# Nanobody design review: ribosome-binding factor A

The target is ribosome-binding factor A from Xanthomonadales.

Target sequence: MPAPMNFTRSDRIAVQLRKEIAVLVHQAVRDHALPSVSVSDVEVTRDLDLAKVFVTTLVSEESKAAVKALNEMAFEFRRVLSRTLKMRRVPEIRFHYDDSVDNGERIEQLLRENAPKED

Starting nanobody, numbered sequentially rather than by an antibody scheme: QVQLQESGGGLVQAGGSLRLSCAASGNNYRIIYSGWYRQAPGKERELVASITSLNKIKYADSVKGRFTISRDNAKNTVYLQMNSLKPEDTAVYYCAAVVRQRDPDDPDKFIDVAYWGQGTQVTVSS

Backbone model:
Amino acid sequence: MPAPMNFTRSDRIAVQLRKEIAVLVHQAVRDHALPSVSVSDVEVTRDLDLAKVFVTTLVSEESKAAVKALNEMAFEFRRVLSRTLKMRRVPEIRFHYDDSVDNGERIEQLLRENAPKED
Amino acid sequence: QVQLQESGGGLVQAGGSLRLSCAASGNNYRIIYSGWYRQAPGKERELVASITSLNKIKYADSVKGRFTISRDNAKNTVYLQMNSLKPEDTAVYYCAAVVRQRDPDDPDKFIDVAYWGQGTQVTVSS
């Protein structure tokens, strides 16, 4: 299992970044009058170069604008995290809309495909 | 691998209450959807209640106002509080979840995977 240490580290970093980025996003929403946005998850690549930050909006129509605005601030977020976390290398930050639950048909398909075969 | 374990089923008189629990084992995943399904003999399995990671809740019309779904994220456990039970609620109740986890064939990639519990019997007598 030569890869578990790298995934364990990226998973630990993801937990840490989720906490810190949620604070920065909350501040940015207030400071720049953005739509109400929440950080739902952070995924960090195995090489630790990229952190994908998934966000949701209270009103789904606002998601595209919110993601665009946050990505325009991503460089500044990375700079703040560099100073705050004292990490030698902070991953590049990219924001994405969290669509994990948007498609109920997809959810039902996954469940049907894995259901006990009594039906 | 995630395993779902239901508990809390049993025999209860009409008008009574039961609380079902569904505990998810394992680590390194995020639950994005949890649902309770039921299947009575000779009938198709039907959704009873569901809750997403974004707190969107749905109920079957037949249970609305009587059943409540909730979640404790610290315990990776989903609950179904069933009040004012009726004989027609008699069924095997299944917990189901969709989780986001690393692909075992490509661990840099995340995939969505569905899991089902083995079911717990609920019997409501008149």
């Amino acid at each position: 299992m030569p890869a578990p240490m790298n995934f364990t580290r990226s998973d630990r970093i993801a937990v840490q970044l989720r906490k810190e980025i949620a604070v920065l996003v909350h501040q940015a929403v207030r400071d720049h009058a953005l739509p109400s946005v929440s950080v739902s998850d952070v995924e960090v690549t195995r090489d630790l170069d990229l952190a994908k930050v998934f966000v949701t909006t209270l009103v789904s129509e606002e998601s595209k604008a919110a993601v665009k605005a946050l990505n325009e601030m991503a460089f500044e977020f990375r700079r703040v995290l560099s100073r705050t976390l004292k990490m030698r290398r902070v991953p590049e930050i990219r924001f994405h809309y969290d669509d994990s639950v948007d498609n109920g048909e997809r959810i039902e398909q996954l469940l049907r495909e894995n259901a006990p075969k009594e039906d | 691998q995630v395993q779902l374990q239901e508990s809390g089923g049993g025999l209860v008189q009409a008008g009574g209450s039961l609380r079902l629990s569904c505990a998810a084992s394992g680590n390194n995943y995020r639950i994005i959807y949890s649902g309770w399904y039921r299947q009575a003999p000779g009938k198709e399995r039907e959704l009873v209640a569901s809750i997403t990671s974004l707190n969107k809740i749905k109920y079957a019309d037949s249970v609305k106002g009587r059943f409540t779904i909730s979640r404790d994220n610290a315990k990776n456990t989903v609950y179904l509080q069933m009040n004012s039970l009726k004989p027609e609620d008699t069924a095997v109740y299944y917990c189901a979840a969709v989780v986001r986890q690393r692909d075992p064939d490509d661990p840099d990639k995340f995939i969505d995977v569905a899991y089902w519990g083995q079911g717990t019997q609920v019997t409501v007598s008149s």

All structures and binding outcomes here are computed predictions, untested by experiment.

## Step 1

Mutating the binder from Y to H at position 33 and D to N at position 108 leaves predicted binding about the same, so the starting design remains the baseline. In CDR1, H33 keeps target I107 but loses target L111. In CDR3, N108 trades packing against target R46 for a hydrogen bond to its backbone and contact with target T45. Loss and gain may cancel.

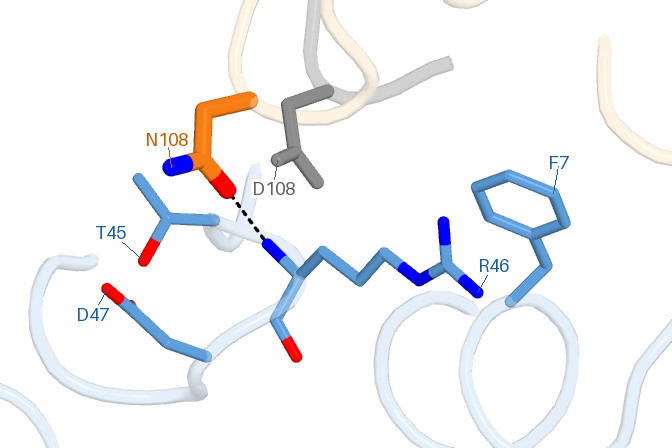
D to N at position 108, with the old side chain gray, the new one orange and target F7, T45, R46 and D47 blue. These views use one predicted model apiece and draw its polar contacts as dashes; the description keeps to bonds found in a majority of the models.

## Step 2

R to K at position 102, in CDR3, is predicted to impair binding and is dropped. Lysine preserves the salt bridge to target D11 but gives up the hydrogen bond to target S10 and packing against target F7. Charge alone apparently cannot replace arginine's broad, hydrogen-bonding guanidinium group.

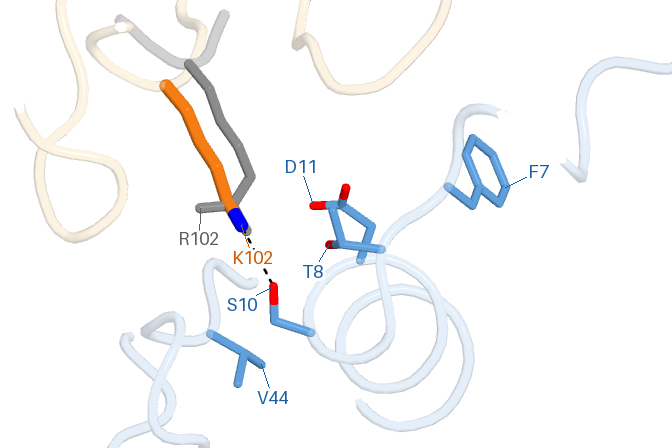
R to K at position 102, beside target F7, S10 and D11.

## Step 3

Together, N to Y at position 28, R to L at position 30 and A to F at position 114 are predicted to impair binding severely, and the baseline stands. No reliable complex emerges. Leucine cannot make R30's salt bridges to target D41 and D98, while phenylalanine may crowd target L110, L111 and N114, where alanine fits. N28 only grazes target D11 in the baseline.

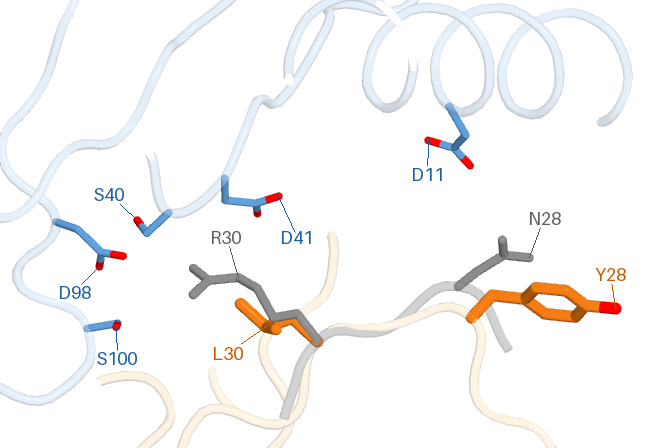
R to L at position 30 and N to Y at position 28, overlaid on the baseline pose near target D11, D41 and D98.

## Step 4

V to L at position 98 with A to Y at position 114 is predicted to impair binding sharply, and neither is kept. The original CDR3 residues lie against the target helix around L111. The variant cannot be placed with confidence, perhaps because larger side chains overfill this close fit.

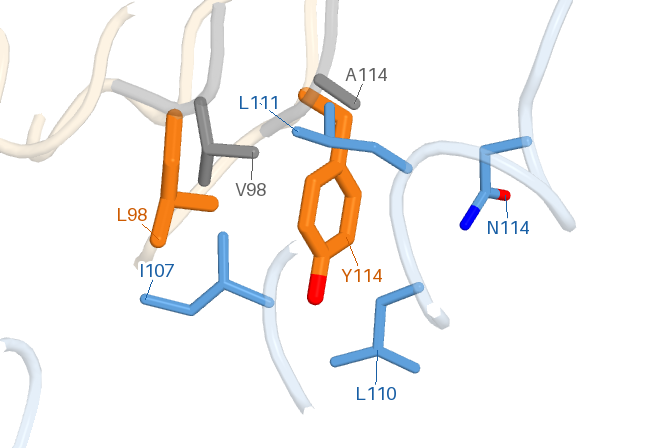
A to Y at position 114 and V to L at position 98, with target I107, L110, L111 and N114.

## Step 5

N to A at position 28, Y to F at position 29 and D to N at position 108 are predicted to improve binding, and form the new baseline. A28 rests against target D11, while position 29 still has no steady partner. N108 contacts target T45 and hydrogen-bonds to the backbone of target R46 and D47, and binder R100 gains a salt bridge to target E43. Removing a negative charge near target D47 may help, though no single mutation can be credited.

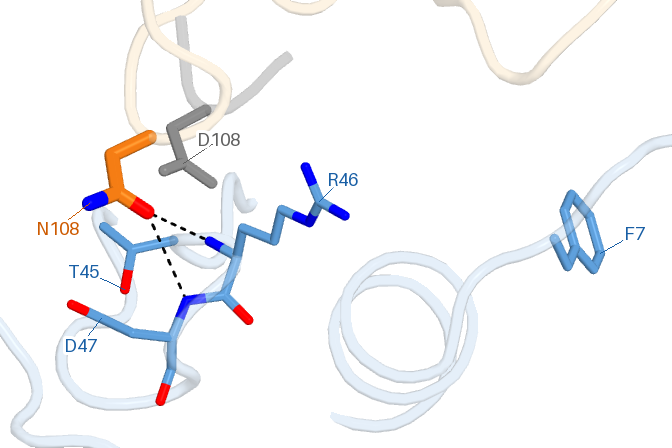
D to N at position 108, beside target T45, R46 and D47.

## Step 6

The combination of A to L at position 28, L to K at position 54 and R to K at position 102 is predicted to impair binding greatly and is discarded. Its pose is uncertain. Besides repeating the mutation from step 2, it enlarges the residue beside target D11 and introduces a charge where CDR2's L54 meets target T56 and V101, probably a poor place for one.

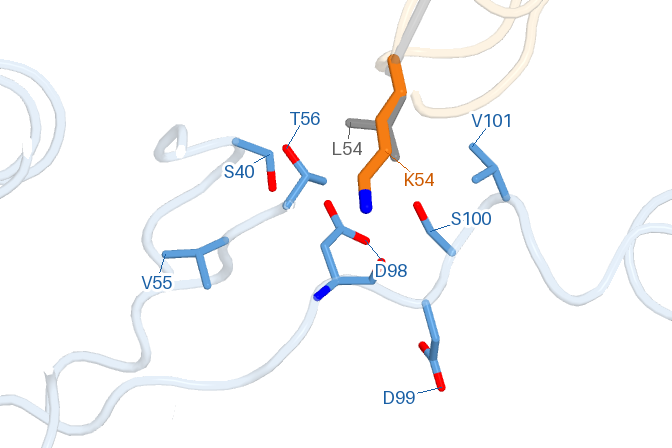
L to K at position 54, overlaid on the baseline pose near target T56 and V101.

## Step 7

N to R at position 27, Y to Q at position 33 and F to Y at position 110 are predicted to impair binding, leaving the baseline unchanged. R27 loses contact with target N6, whereas Y110 still lies against target E43. Q33 only brushes the target helix, and both it and binder Y37 lose target L111. Reduced hydrophobic packing is a plausible cause.

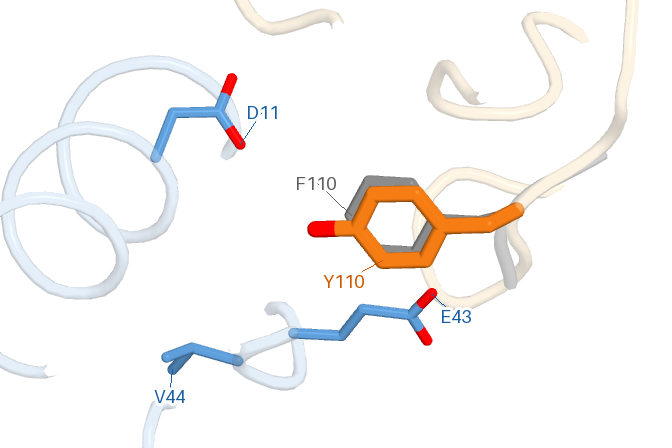
F to Y at position 110, with target D11, E43 and V44.

## Step 8

Mutating G to S at position 26, A to Q at position 28 and F to P at position 110 is predicted to impair binding badly, so none carries forward. There is no dependable pose to inspect. Proline removes the ring that covers target E43 and may distort CDR3, but the CDR1 mutations could also contribute.

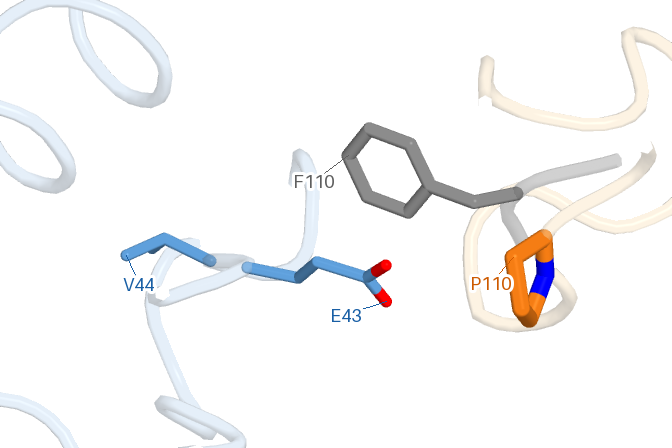
F to P at position 110, overlaid on the baseline pose beside target E43 and V44.

## Step 9

On its own, D to E at position 112 is predicted to improve binding, and it joins the baseline. Either acid forms a salt bridge from CDR3 to target R106. Binder R100 now also packs against target E43, while binder V98 loses target I107. Glutamate's extra methylene may let the loop settle better while keeping the charge pair.

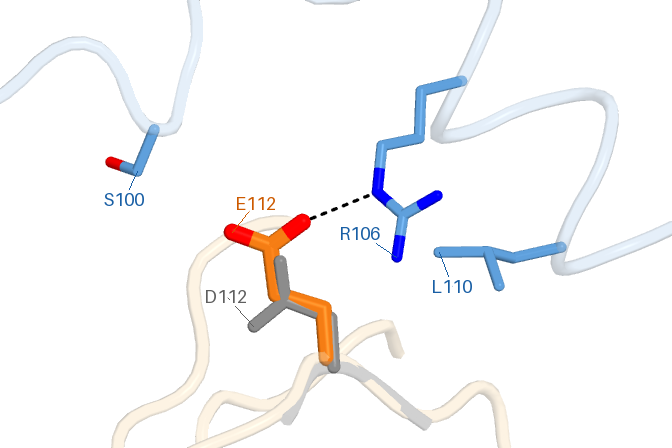
D to E at position 112, with target S100, R106 and L110.

## Step 10

F to S at position 29 plus R to A at position 100 is predicted to impair binding severely and is set aside. The binder finds no reliable placement. F29 has no steady target contact in the baseline, so losing R100's salt bridge to target E43 is the likelier cause, although F29 might support CDR1's shape.

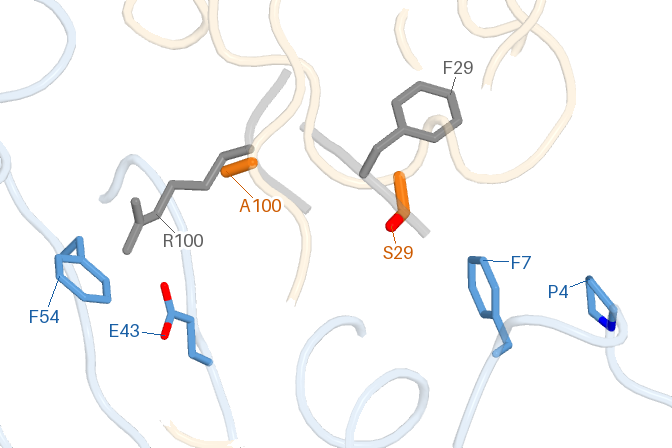
R to A at position 100 and F to S at position 29, with target P4, F7, E43 and F54.

## Step 11

A to D at position 28, I to T at position 32 and R to G at position 100 are predicted to impair binding greatly, and the baseline holds. With the pose unresolved, several causes are possible. D28 could repel target D11, T32 offers less packing surface to target S100, and G100 cannot form the salt bridge to target E43.

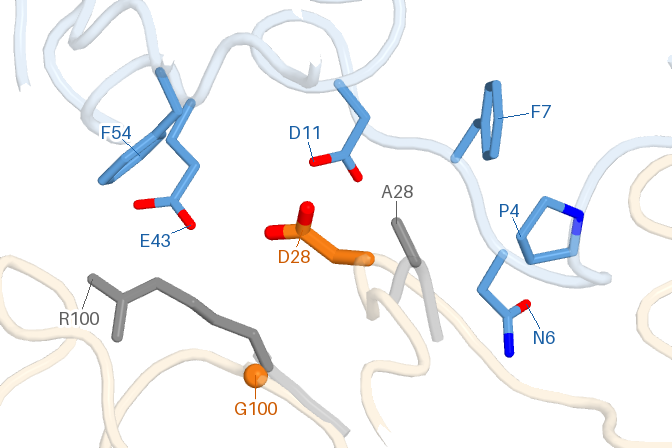
A to D at position 28 and R to G at position 100, overlaid on the baseline pose near target N6, D11 and E43.

## Step 12

Pairing F to L at position 29 with A to L at position 96 is predicted to impair binding sharply, and both are dropped. Position 29 remains without a steady partner. L96 reaches target L111, which alanine hardly meets, but binder Y33 loses that residue, and binder I32 and T52 lose target S100 and V101, respectively. The added bulk may shift the interface at a cost that new salt bridges elsewhere do not repay.

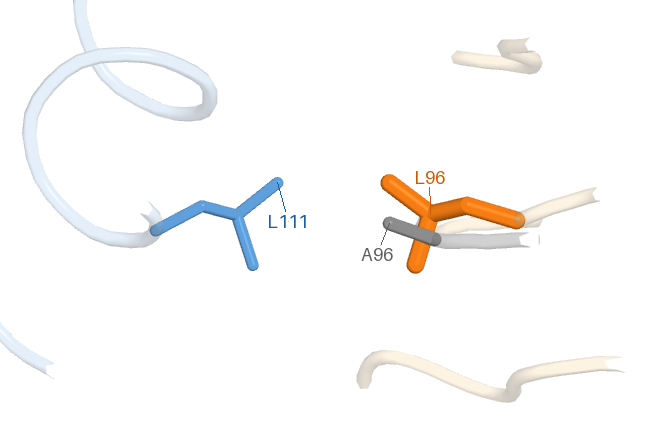
A to L at position 96, beside target L111.

## Step 13

A to N at position 28, V to A at position 99 and E to D at position 112 are predicted to impair binding heavily and are rejected. N28 touches target F7 in place of A28's backbone hydrogen bond to target N6 and packing against target D11. D112 still pairs with target R106, but binder N108 loses a hydrogen bond to target D47. Position 99 has no steady target contact, so any effect there is probably indirect.

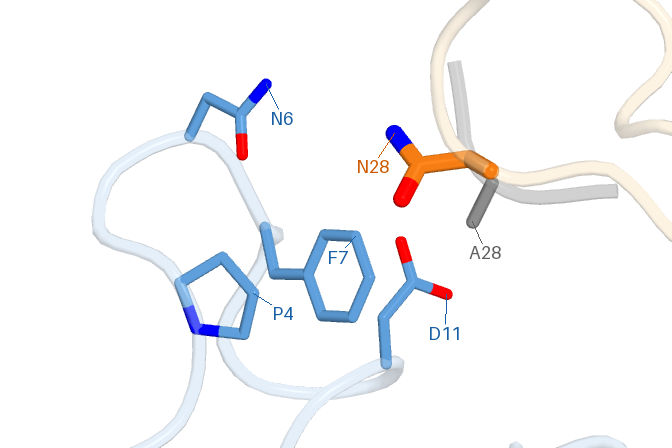
A to N at position 28, with target N6, F7 and D11.

## Step 14

With A to L at position 28 and S to N at position 53, the change is predicted to impair binding, so the baseline stays. L28 packs against target N6, F7 and D11 but lacks the backbone hydrogen bond to N6. In CDR2, N53 gains a hydrogen bond to target S100. The backbone pairing may matter more than these added contacts.

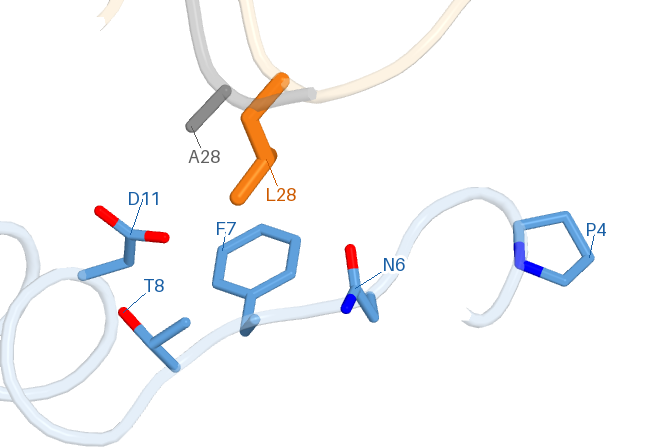
A to L at position 28, with target N6, F7 and D11.

## Step 15

L to M at position 54 and K to E at position 109 are predicted to improve binding, and both enter the baseline. M54 keeps leucine's contacts with target T56 and V101. In CDR3, E109 forms a salt bridge to target K52, where lysine had no steady partner. The charge reversal is the more evident explanation, but it is not tested alone.

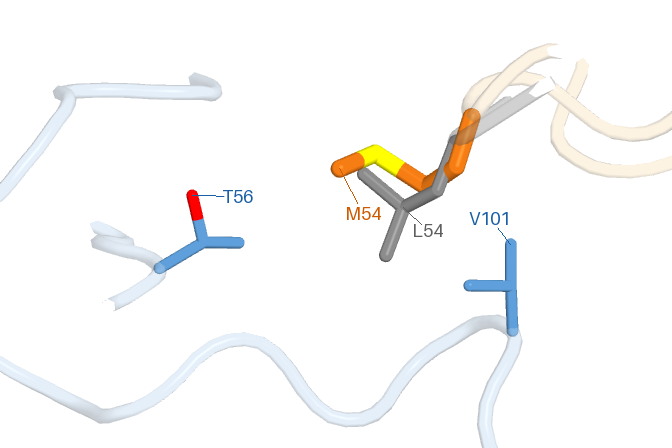
L to M at position 54, beside target T56 and V101.

## Step 16

N to Y at position 108 is predicted to impair binding severely and is not kept. No trustworthy pose results. Asparagine's compact amide bonds to the backbone of target R46 and D47, and a bulky ring probably cannot fit that loop in the same way.

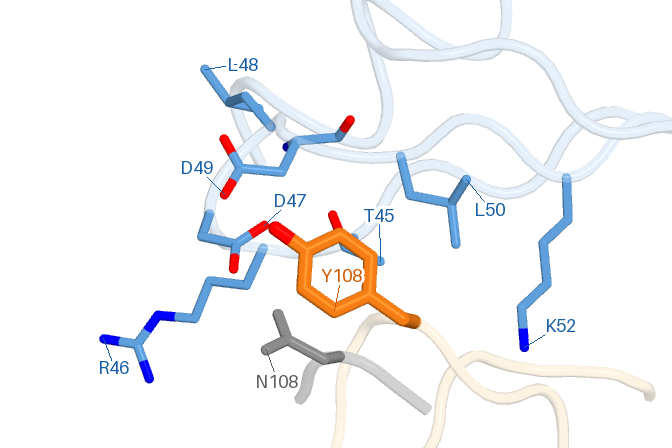
N to Y at position 108, overlaid on the baseline pose near target T45, R46 and D47.

## What the predictions favor

The best design is the baseline from step 15, predicted to bind far better than the start. It carries the new residues A28, F29, M54, N108, E109 and E112.

Final sequence: QVQLQESGGGLVQAGGSLRLSCAASGNAFRIIYSGWYRQAPGKERELVASITSMNKIKYADSVKGRFTISRDNAKNTVYLQMNSLKPEDTAVYYCAAVVRQRDPDDPNEFIEVAYWGQGTQVTVSS

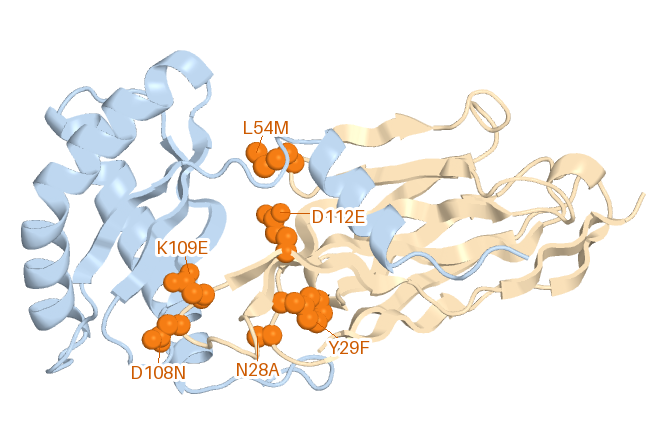
The final complex, with the target pale blue, the binder pale orange and side chains that differ from the start as orange spheres.

The predictions favor arginines facing the target's acids: binder R30 at target D41 and D98, binder R100 at target E43, and binder R102 at target D11. Binder E109 complements target K52. Glutamate is also preferred to aspartate at position 112, although its bridge to target R106 is not among the final model's contacts.

Compact side chains suit the target's loops, with binder A28 pairing with the backbone of target N6, and binder N108 with that of target R46 and D47. Binder Y33, V98, A114 and W116 provide hydrophobic cover for the target helix around L111, while nonpolar leucine or methionine at position 54 suits target T56 and V101.

The clearest things to avoid are lysine at position 102 and tyrosine at position 108, each tested alone. Combined mutations also argue against added bulk at positions 28, 96, 98 and 114, and against removing binder R30 or R100.